# Side-chain edits at the interface of a nanobody with HypA/HybF

The starting design was a 114-residue nanobody (VHH) directed at the hydrogenase nickel incorporation protein HypA/HybF from Bacillales. All structures and outcomes described here were predicted by computation, and none was measured.

Target sequence: MHEVSLIYEVLVHVEQASRQEGMDKVTTIKLTIGNQMMVMPEALQFAFDTLRKEPAAEAELKWEIVEGNDFYIDYIEGEEASD

Starting design: QVQLQESGGGLVQAGGSLRLSCAASGSISSSDFMGWYRQAPGKQREFVAISVGGTTKEAGSVKGRFTISRDNAKNTVYLQMNSLEPEDTAVYYCNVFKGDVDYWGQGTQVTVSA

Co-folded model of the target and the binder:
């Protein structure tokens, strides 16, 4: 399942990055998606809504479509742990 | 291991209906993704429909005409295809995503004649 596999891997990397940055809540995940990846945005969003969990349980997924076959995380935004 | 067997494909006139079935062997839970992709001649495989945990999503191009449903007791996913158009002609593939692994069926041909 192309879109599910991609989102699964995105969320694995987001969890790792959030720990490295000291975030306890991820609020935004921005992707760059090549138009030759044949990614259907509606399936991608569905997979994200289903698989997201802490720290990204309430995160907004955003993307930009570009020429080519790249797929990567541009950036994440989040909130640092309280105290 | 998961093995997938599609059935229900065939030749149908435009405006007709078909119901595809895909039975999974092995252990599948309601939290595993089951779905349908299709590949028309000369095109890349594209998303059709997906089901997980009692929720579903169909691609915009087939919404209102195709409906995915699932019988977890039988480890089976269905695709009800109504109001078929020649553009729906493709090989339809069943797919399961379980854990971090994709499983694919062999495909079943659907041909819609004008």
């Amino acid at each position: 399942m192309h879109e599910v596999s991609l989102i699964y891997e995105v969320l694995v990397h987001v969890e790792q990055a959030s720990r490295q940055e000291g975030m306890d809540k991820v609020t935004t995940i921005k992707l760059t998606i090549g138009n030759q990846m044949m990614v259907m945005p509606e399936a991608l969003q569905f997979a994200f809504d289903t698989l997201r969990k802490e720290p990204a349980a309430e995160a907004e997924l955003k993307w930009e479509i570009v020429e080519g076959n790249d797929f990567y995380i541009d950036y994440i935004e989040g909130e640092e742990a309280s105290d | 291991q998961v093995q997938l067997q599609e059935s229900g494909g065939g030749l149908v006139q435009a405006g007709g209906s078909l119901r595809l079935s895909c039975a999974a062997s092995g252990s599948i839970s309601s939290s595993d993704f089951m779905g349908w992709y299709r590949q028309a001649p000369g095109k890349q495989r594209e998303f059709v429909a997906i089901s997980v945990g009692g929720t579903t999503k169909e691609a915009g191009s087939v919404k209102g005409r195709f409906t995915i449903s699932r019988d977890n007791a039988k480890n089976t996913v269905y695709l009800q295809m109504n109001s078929l158009e020649p553009e729906d002609t493709a090989v339809y593939y069943c797919n399961v995503f379980k854990g971090d692994v994709d499983y694919w069926g062999q495909g079943t041909q659907v041909t819609v004649s004008a």

Numbering runs sequentially along each chain, not by an antibody scheme.

The nanobody sat against a largely helical surface. Its CDR1 residue Phe33 rested on target Val4, Thr50 and Leu51, while CDR2 residues Ile50, Val52, Thr55 and Lys57 surrounded target Phe46. From CDR3, Asn95, Phe97, Asp100 and Asp102 covered the target's N-terminal stretch between Met1 and Tyr8. The framework also took part: Gln44 and Phe47 met target Met38 and Met40, respectively, and Tyr37 and the Gly60 backbone formed hydrogen bonds to target Glu3 and Glu42.

Every edit was made in the binder, and each trial was compared with its parent, the best design up to that point.

## 1. F33I and E58D

With F33I in CDR1 and E58D in CDR2, predicted binding was greatly reduced. Binder Phe33 had bridged target Val4, Thr50 and Leu51, whereas Glu58 had only grazed target Glu42. The variant could not be placed reliably. Losing the ring seemed the likelier cause, although the pair did not separate the two edits.

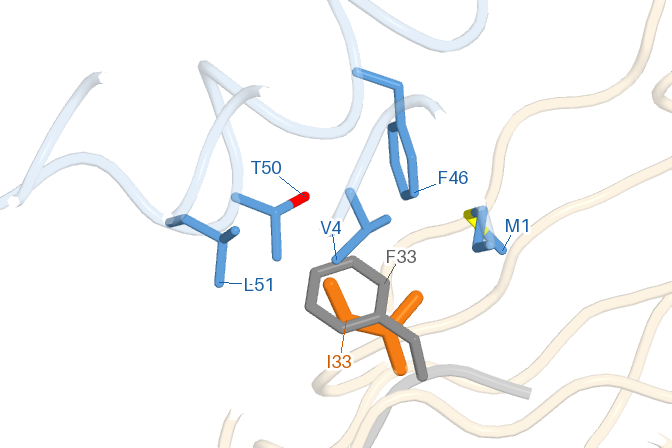
F33I near target Val4, Thr50 and Leu51, with the old side chain in gray, the new one in orange and target residues in blue. In every panel, a dashed line is a polar contact in that particular model; the text goes by what most predictions agree on, which may be fewer bonds.

## 2. F33V

F33V alone was computed to be highly unfavorable, and the binding mode was again uncertain. Valine is hydrophobic but short, and probably could not span target Val4, Thr50 and Leu51 as the phenyl ring had.

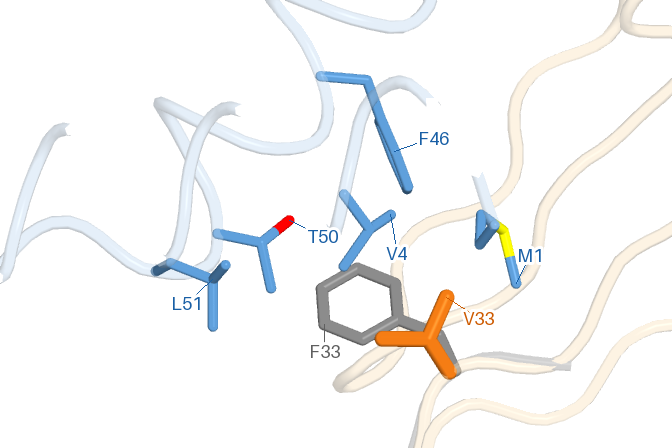
F33V, laid onto the parent's pose, with target Val4, Phe46, Thr50 and Leu51.

## 3. I50R and D102G

Combining I50R with D102G made the modelled interaction much weaker, with no dependable pose. Binder Ile50 had lain against target Phe46, and Asp102 had touched target Met1 and hydrogen-bonded to Ser5. Either a charge in the nonpolar patch or the missing carboxylate could have been responsible.

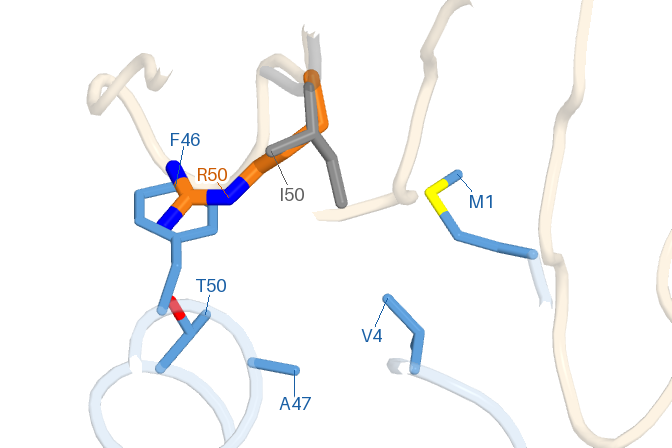
I50R, superimposed on the parent's pose, with target Val4, Phe46 and Ala47.

## 4. T56Y and F97A

T56Y with F97A was expected to hurt binding. Binder position 56 stayed at the fringe of target Phe46 despite its new ring. In CDR3, Phe97 had covered target Val4, Ser5 and Tyr8, but alanine reached only Val4. That loss plausibly outweighed the contacts that binder Phe33 gained with target Phe46 and Ala47.

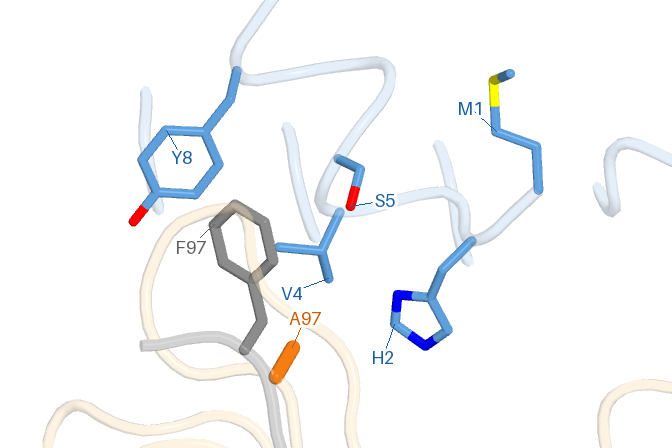
F97A beside target Val4, Ser5 and Tyr8.

## 5. D100F and D102P

The CDR3 edits D100F and D102P were predicted to destabilize the complex severely. The two aspartates had contacted target Tyr8 and target Met1 and Ser5, respectively; the variant's contacts could not be established. Proline cannot replace a carboxylate's hydrogen bond and also restricts the backbone, but its share of the effect was unknown.

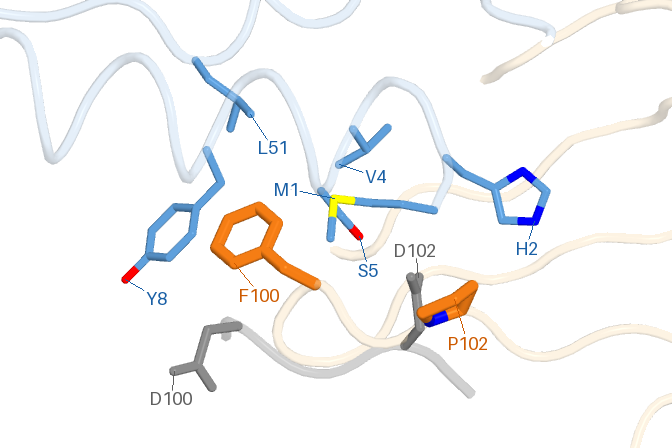
D100F and D102P with target Met1, Ser5 and Tyr8.

## 6. F33Y

F33Y left predicted binding essentially unchanged. The tyrosine retained target Val4, Thr50 and Leu51, reached Phe46 and added a hydrogen bond to Thr50. An aromatic ring thus appeared sufficient, with the new bond perhaps only repaying the cost of removing water from the hydroxyl. The parent kept Phe33.

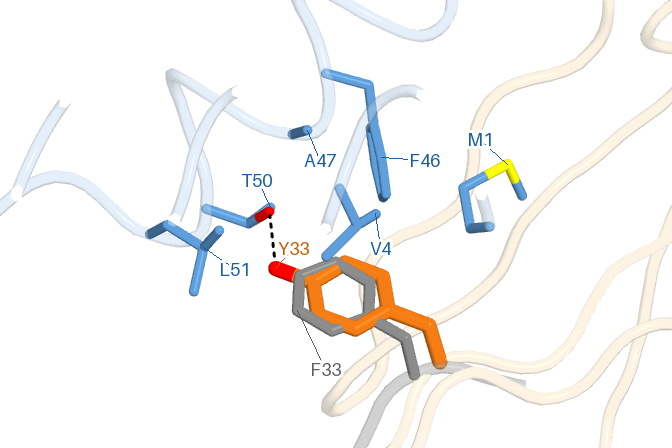
F33Y among target Val4, Phe46, Thr50 and Leu51.

## 7. T55R

The modelled interaction became stronger with T55R in CDR2. Threonine had contacted only target Phe46; arginine preserved that contact and formed a hydrogen bond to target Thr50. Its long chain probably let it lie along the ring while delivering a donor to the hydroxyl. The edit was carried forward.

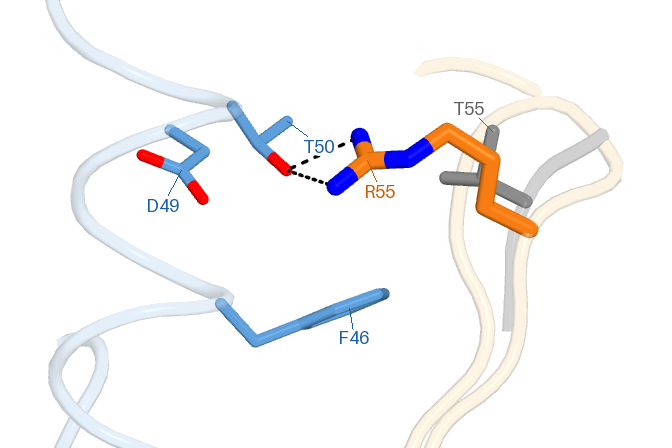
T55R alongside target Phe46, Asp49 and Thr50.

## 8. D100F

On its own, D100F sharply reduced predicted binding. Phenylalanine touched target Tyr8, as aspartate had, but binder Phe97 lost its contact with that residue. Binder Tyr37 also lost its contact and hydrogen bond with target His2. The added ring may have disturbed neighboring interactions more than it contributed.

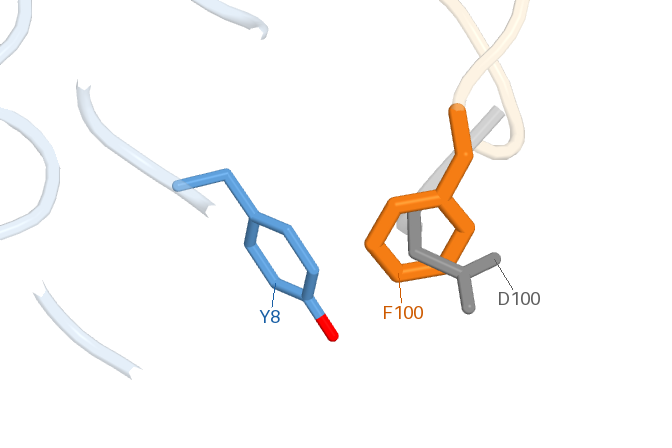
D100F next to target Tyr8.

## 9. K57G and E58V

K57G and E58V together were computed to be very unfavorable. Binder Lys57 had lain across target Glu42 and Phe46, whereas glycine hardly reached Phe46. Val58 made no persistent contact, and binder Tyr37 lost its hydrogen bond to the target His2 backbone. Uncovering Phe46 was a plausible cost, as was altered CDR2 backbone geometry.

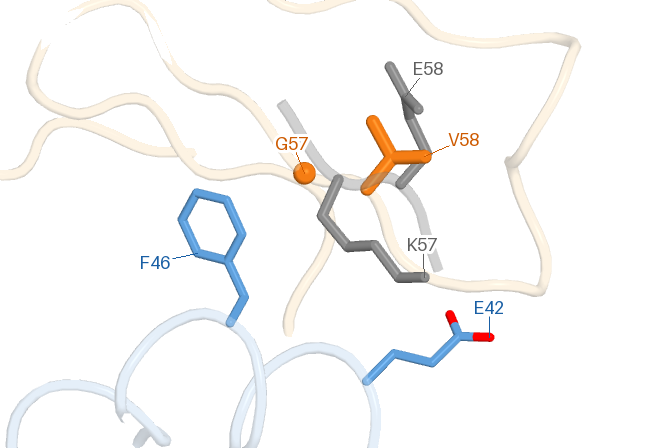
K57G and E58V with target Glu42 and Phe46.

## 10. F33Y and V52I

Pairing F33Y with V52I was expected to hurt binding badly, and no pose could be trusted. Binder Phe33 and Val52 had both contacted target Thr50, with Val52 also against Phe46. Since F33Y had been neutral in an earlier parent, suspicion fell on Ile52 or on crowding between the two enlarged side chains.

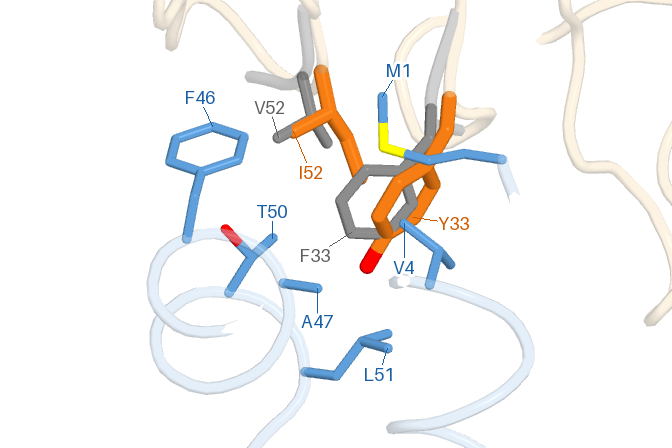
F33Y and V52I around target Val4, Phe46, Thr50 and Leu51.

## 11. V52A and D100E

V52A with D100E weakened the modelled interaction. Ala52 kept target Phe46 but no longer reached Thr50. Glu100 maintained contact with target Tyr8 and added a hydrogen bond to it, while binder Tyr37 lost its bond to the target His2 backbone. The new bond apparently did not compensate for the losses.

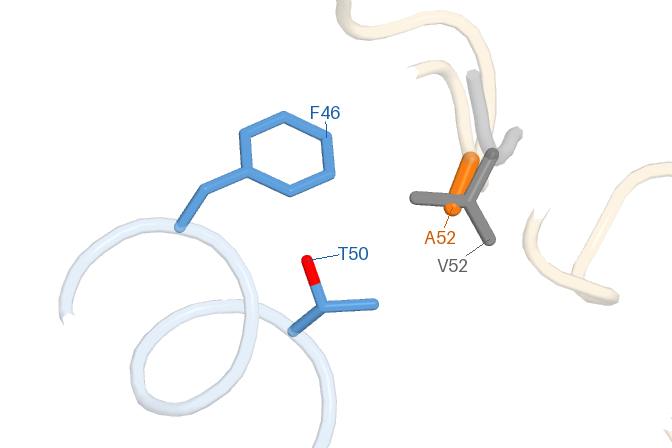
V52A facing target Phe46 and Thr50.

## 12. K57I and D100G

Predicted binding was improved by K57I together with D100G. Isoleucine contacted target Glu42 and Phe46, as lysine had, so a positive charge was evidently not required there. Gly100 nearly gave up contact with target Tyr8. A nonpolar group beside Phe46 or a freer CDR3 may have helped, but the contacts did not explain the gain. Both edits were retained.

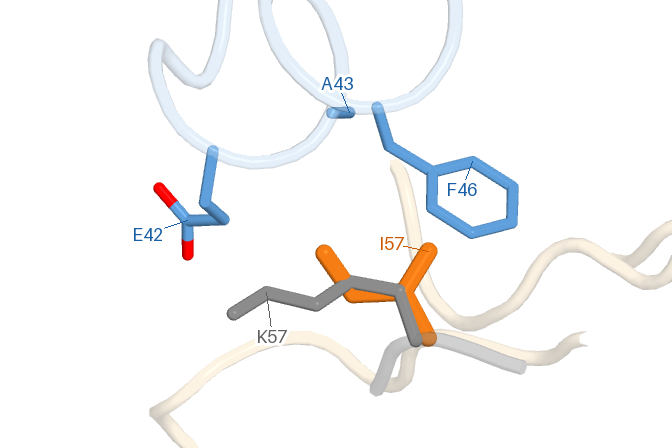
K57I beside target Glu42, Ala43 and Phe46.

## 13. F33P and G100H

F33P with G100H was predicted to be strongly destabilizing and left the nanobody's placement unresolved. Binder Phe33 had engaged target Met1, Val4, Thr50 and Leu51, while Gly100 had merely brushed Tyr8. The result fitted a need for an aromatic residue at 33, though histidine could also have contributed.

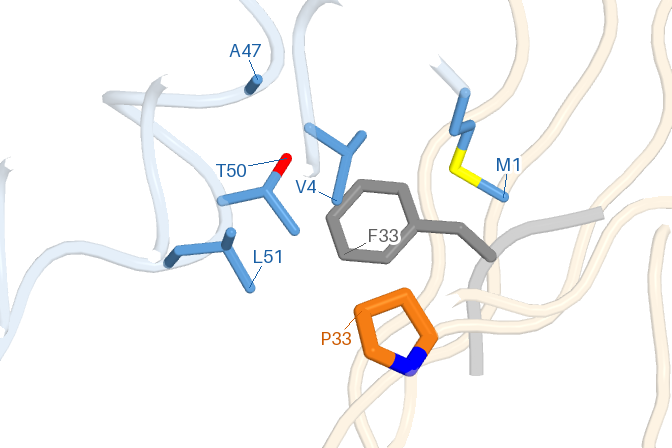
F33P with target Met1, Val4, Thr50 and Leu51.

## 14. I50L and N95Y

I50L in CDR2 and N95Y in CDR3 were jointly computed to be favorable. Leu50 kept target Phe46 and exchanged Met1 for Val4. Tyr95 also met Val4, giving up the asparagine's contact and hydrogen bond with Met1.

Elsewhere, binder Asp102 and Trp104 left target Met1, Trp104 reached target His2, and binder Phe33 gained target Phe46. Enclosing the nonpolar Val4 may have been worth more than holding the chain's first residue. This pair entered the parent.

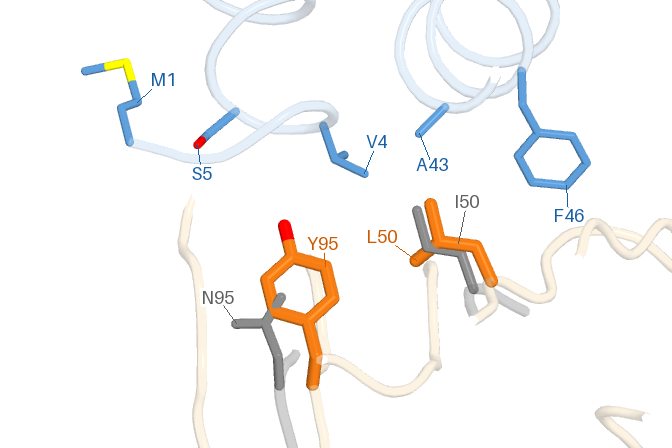
I50L and N95Y near target Met1, Val4 and Phe46.

## 15. L50M

L50M reduced predicted binding. Methionine held target Phe46 but lost Val4, and a new contact between binder Ala59 and target Met40 did not make up the difference. Leucine's branched end probably fitted between Val4 and Phe46 better than a flexible, unbranched chain.

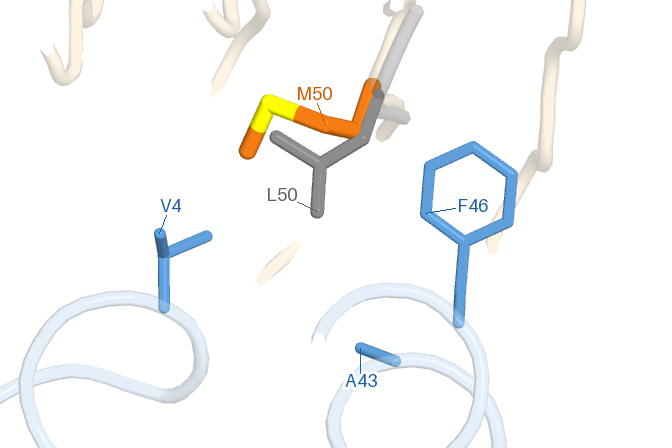
L50M with target Val4, Ala43 and Phe46.

## 16. L50W and A59V

The modelled interaction was far weaker after L50W and A59V. Trp50 added target Glu3, Ala43 and Ala47 to leucine's contacts, and Val59 reached target Met40, where alanine had only skimmed Glu42. However, binder Gln44 lost its hydrogen bond to the target Gln36 backbone. The extra contacts may have reflected overfilling that displaced the framework.

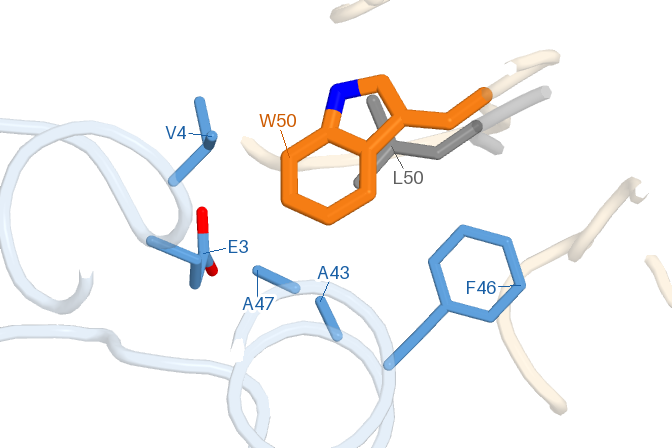
L50W among target Glu3, Val4, Ala43, Phe46 and Ala47.

## 17. V52R and R55G

V52R with R55G was expected to hurt. Arg52 kept valine's contacts with target Phe46 and Thr50 and hydrogen-bonded to the Thr50 backbone. Gly55 forfeited the arginine's bond to Thr50 and most of its contact with Phe46, and binder Phe33 also lost Thr50. Arginine at 52 thus appeared not to substitute for arginine at 55.

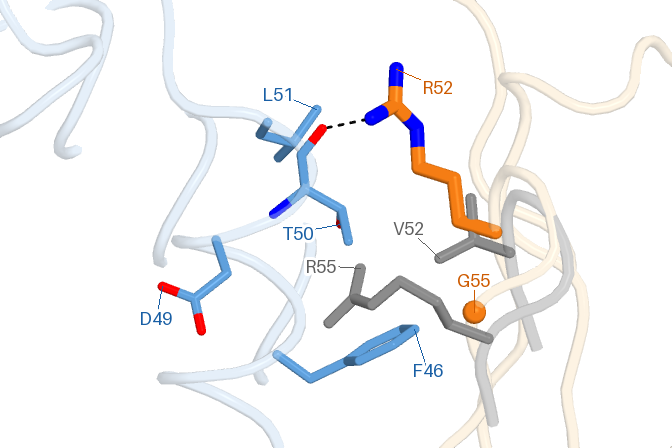
V52R and R55G beside target Phe46, Asp49 and Thr50.

## 18. L50I and D102R

Predicted binding fell steeply with L50I and D102R, and the pose became uncertain. Binder Leu50 had bridged target Val4 and Phe46, and Asp102 had hydrogen-bonded to target Ser5. Earlier parents had accommodated isoleucine, which pointed toward the charge reversal at 102, although Ile50 had not been tried beside Tyr95 before.

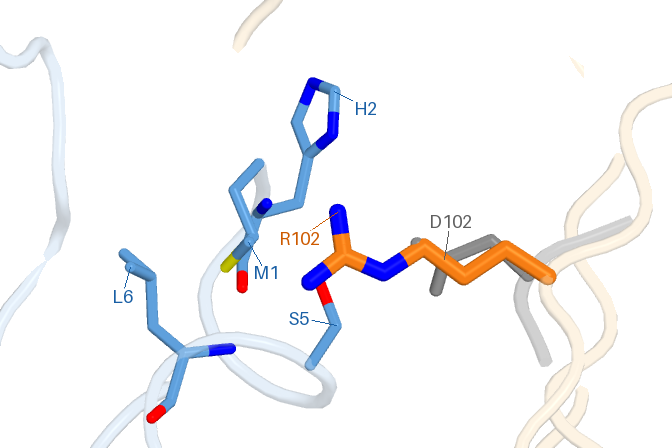
D102R, overlaid on the parent's pose, with target Met1, His2 and Ser5.

## 19. E58R and G100Y

E58R and G100Y were predicted to destabilize the complex. Arg58 made no lasting contact in place of glutamate's marginal one with target Glu42, and the binder Gly60 backbone lost its hydrogen bond to Glu42. Tyr100 rested against target Tyr8, and binder Phe97 gained target Leu51, but these additions apparently fell short of offsetting the loss.

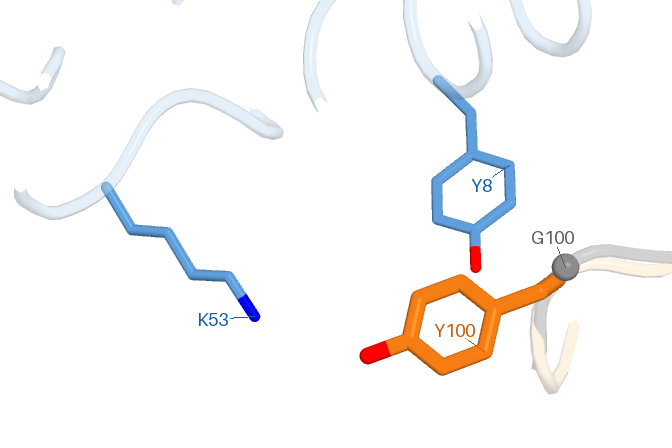
G100Y near target Tyr8 and Lys53.

## Final design and interface preferences

The best design came from trial 14 and carried I50L, T55R, K57I, N95Y and D100G. Its predicted binding was greatly improved over the start, and its interface was modelled with confidence.

Final design: QVQLQESGGGLVQAGGSLRLSCAASGSISSSDFMGWYRQAPGKQREFVALSVGGRTIEAGSVKGRFTISRDNAKNTVYLQMNSLEPEDTAVYYCYVFKGGVDYWGQGTQVTVSA

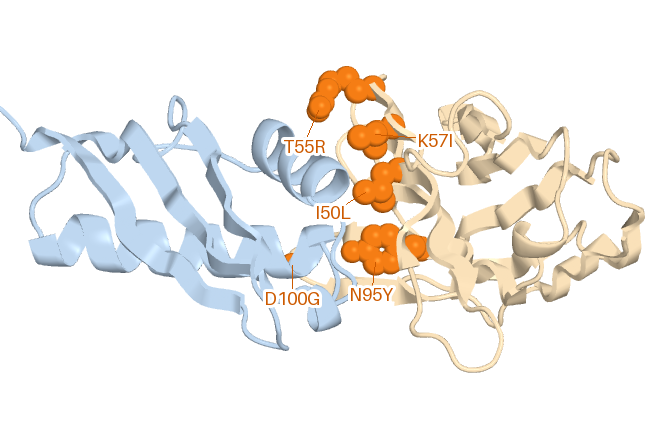
The whole final complex, with the target in pale blue, the binder in pale orange and side chains that differ from the start as orange spheres.

The predictions favored close nonpolar coverage of target Val4 and Phe46. Binder position 33 called for an aromatic ring, and leucine at 50 bridged both target residues. Tyr95 and Phe97 completed the enclosure of Val4, while Val52 and Ile57 bordered Phe46. The benefits of Tyr95 and Ile57 were seen only in paired edits.

Around this core, the favored design kept hydrogen bonds from binder Arg55 to target Thr50, Asp102 to Ser5, Tyr37 to Glu3, and Gln44 and Gly60 to Gln36 and Glu42, respectively. Arg55 was the only improvement isolated by a single edit.

The predictions argued against small aliphatic residues at binder position 33, methionine at 50 and phenylalanine at 100, where glycine sufficed. Less directly, since the edits were paired, they discouraged arginine or tryptophan at 50, resizing Val52, truncating positions 55, 57 or 97, and replacing Asp102. Overall, they favored side chains that fitted the Val4 and Phe46 patch without disturbing the surrounding hydrogen bonds.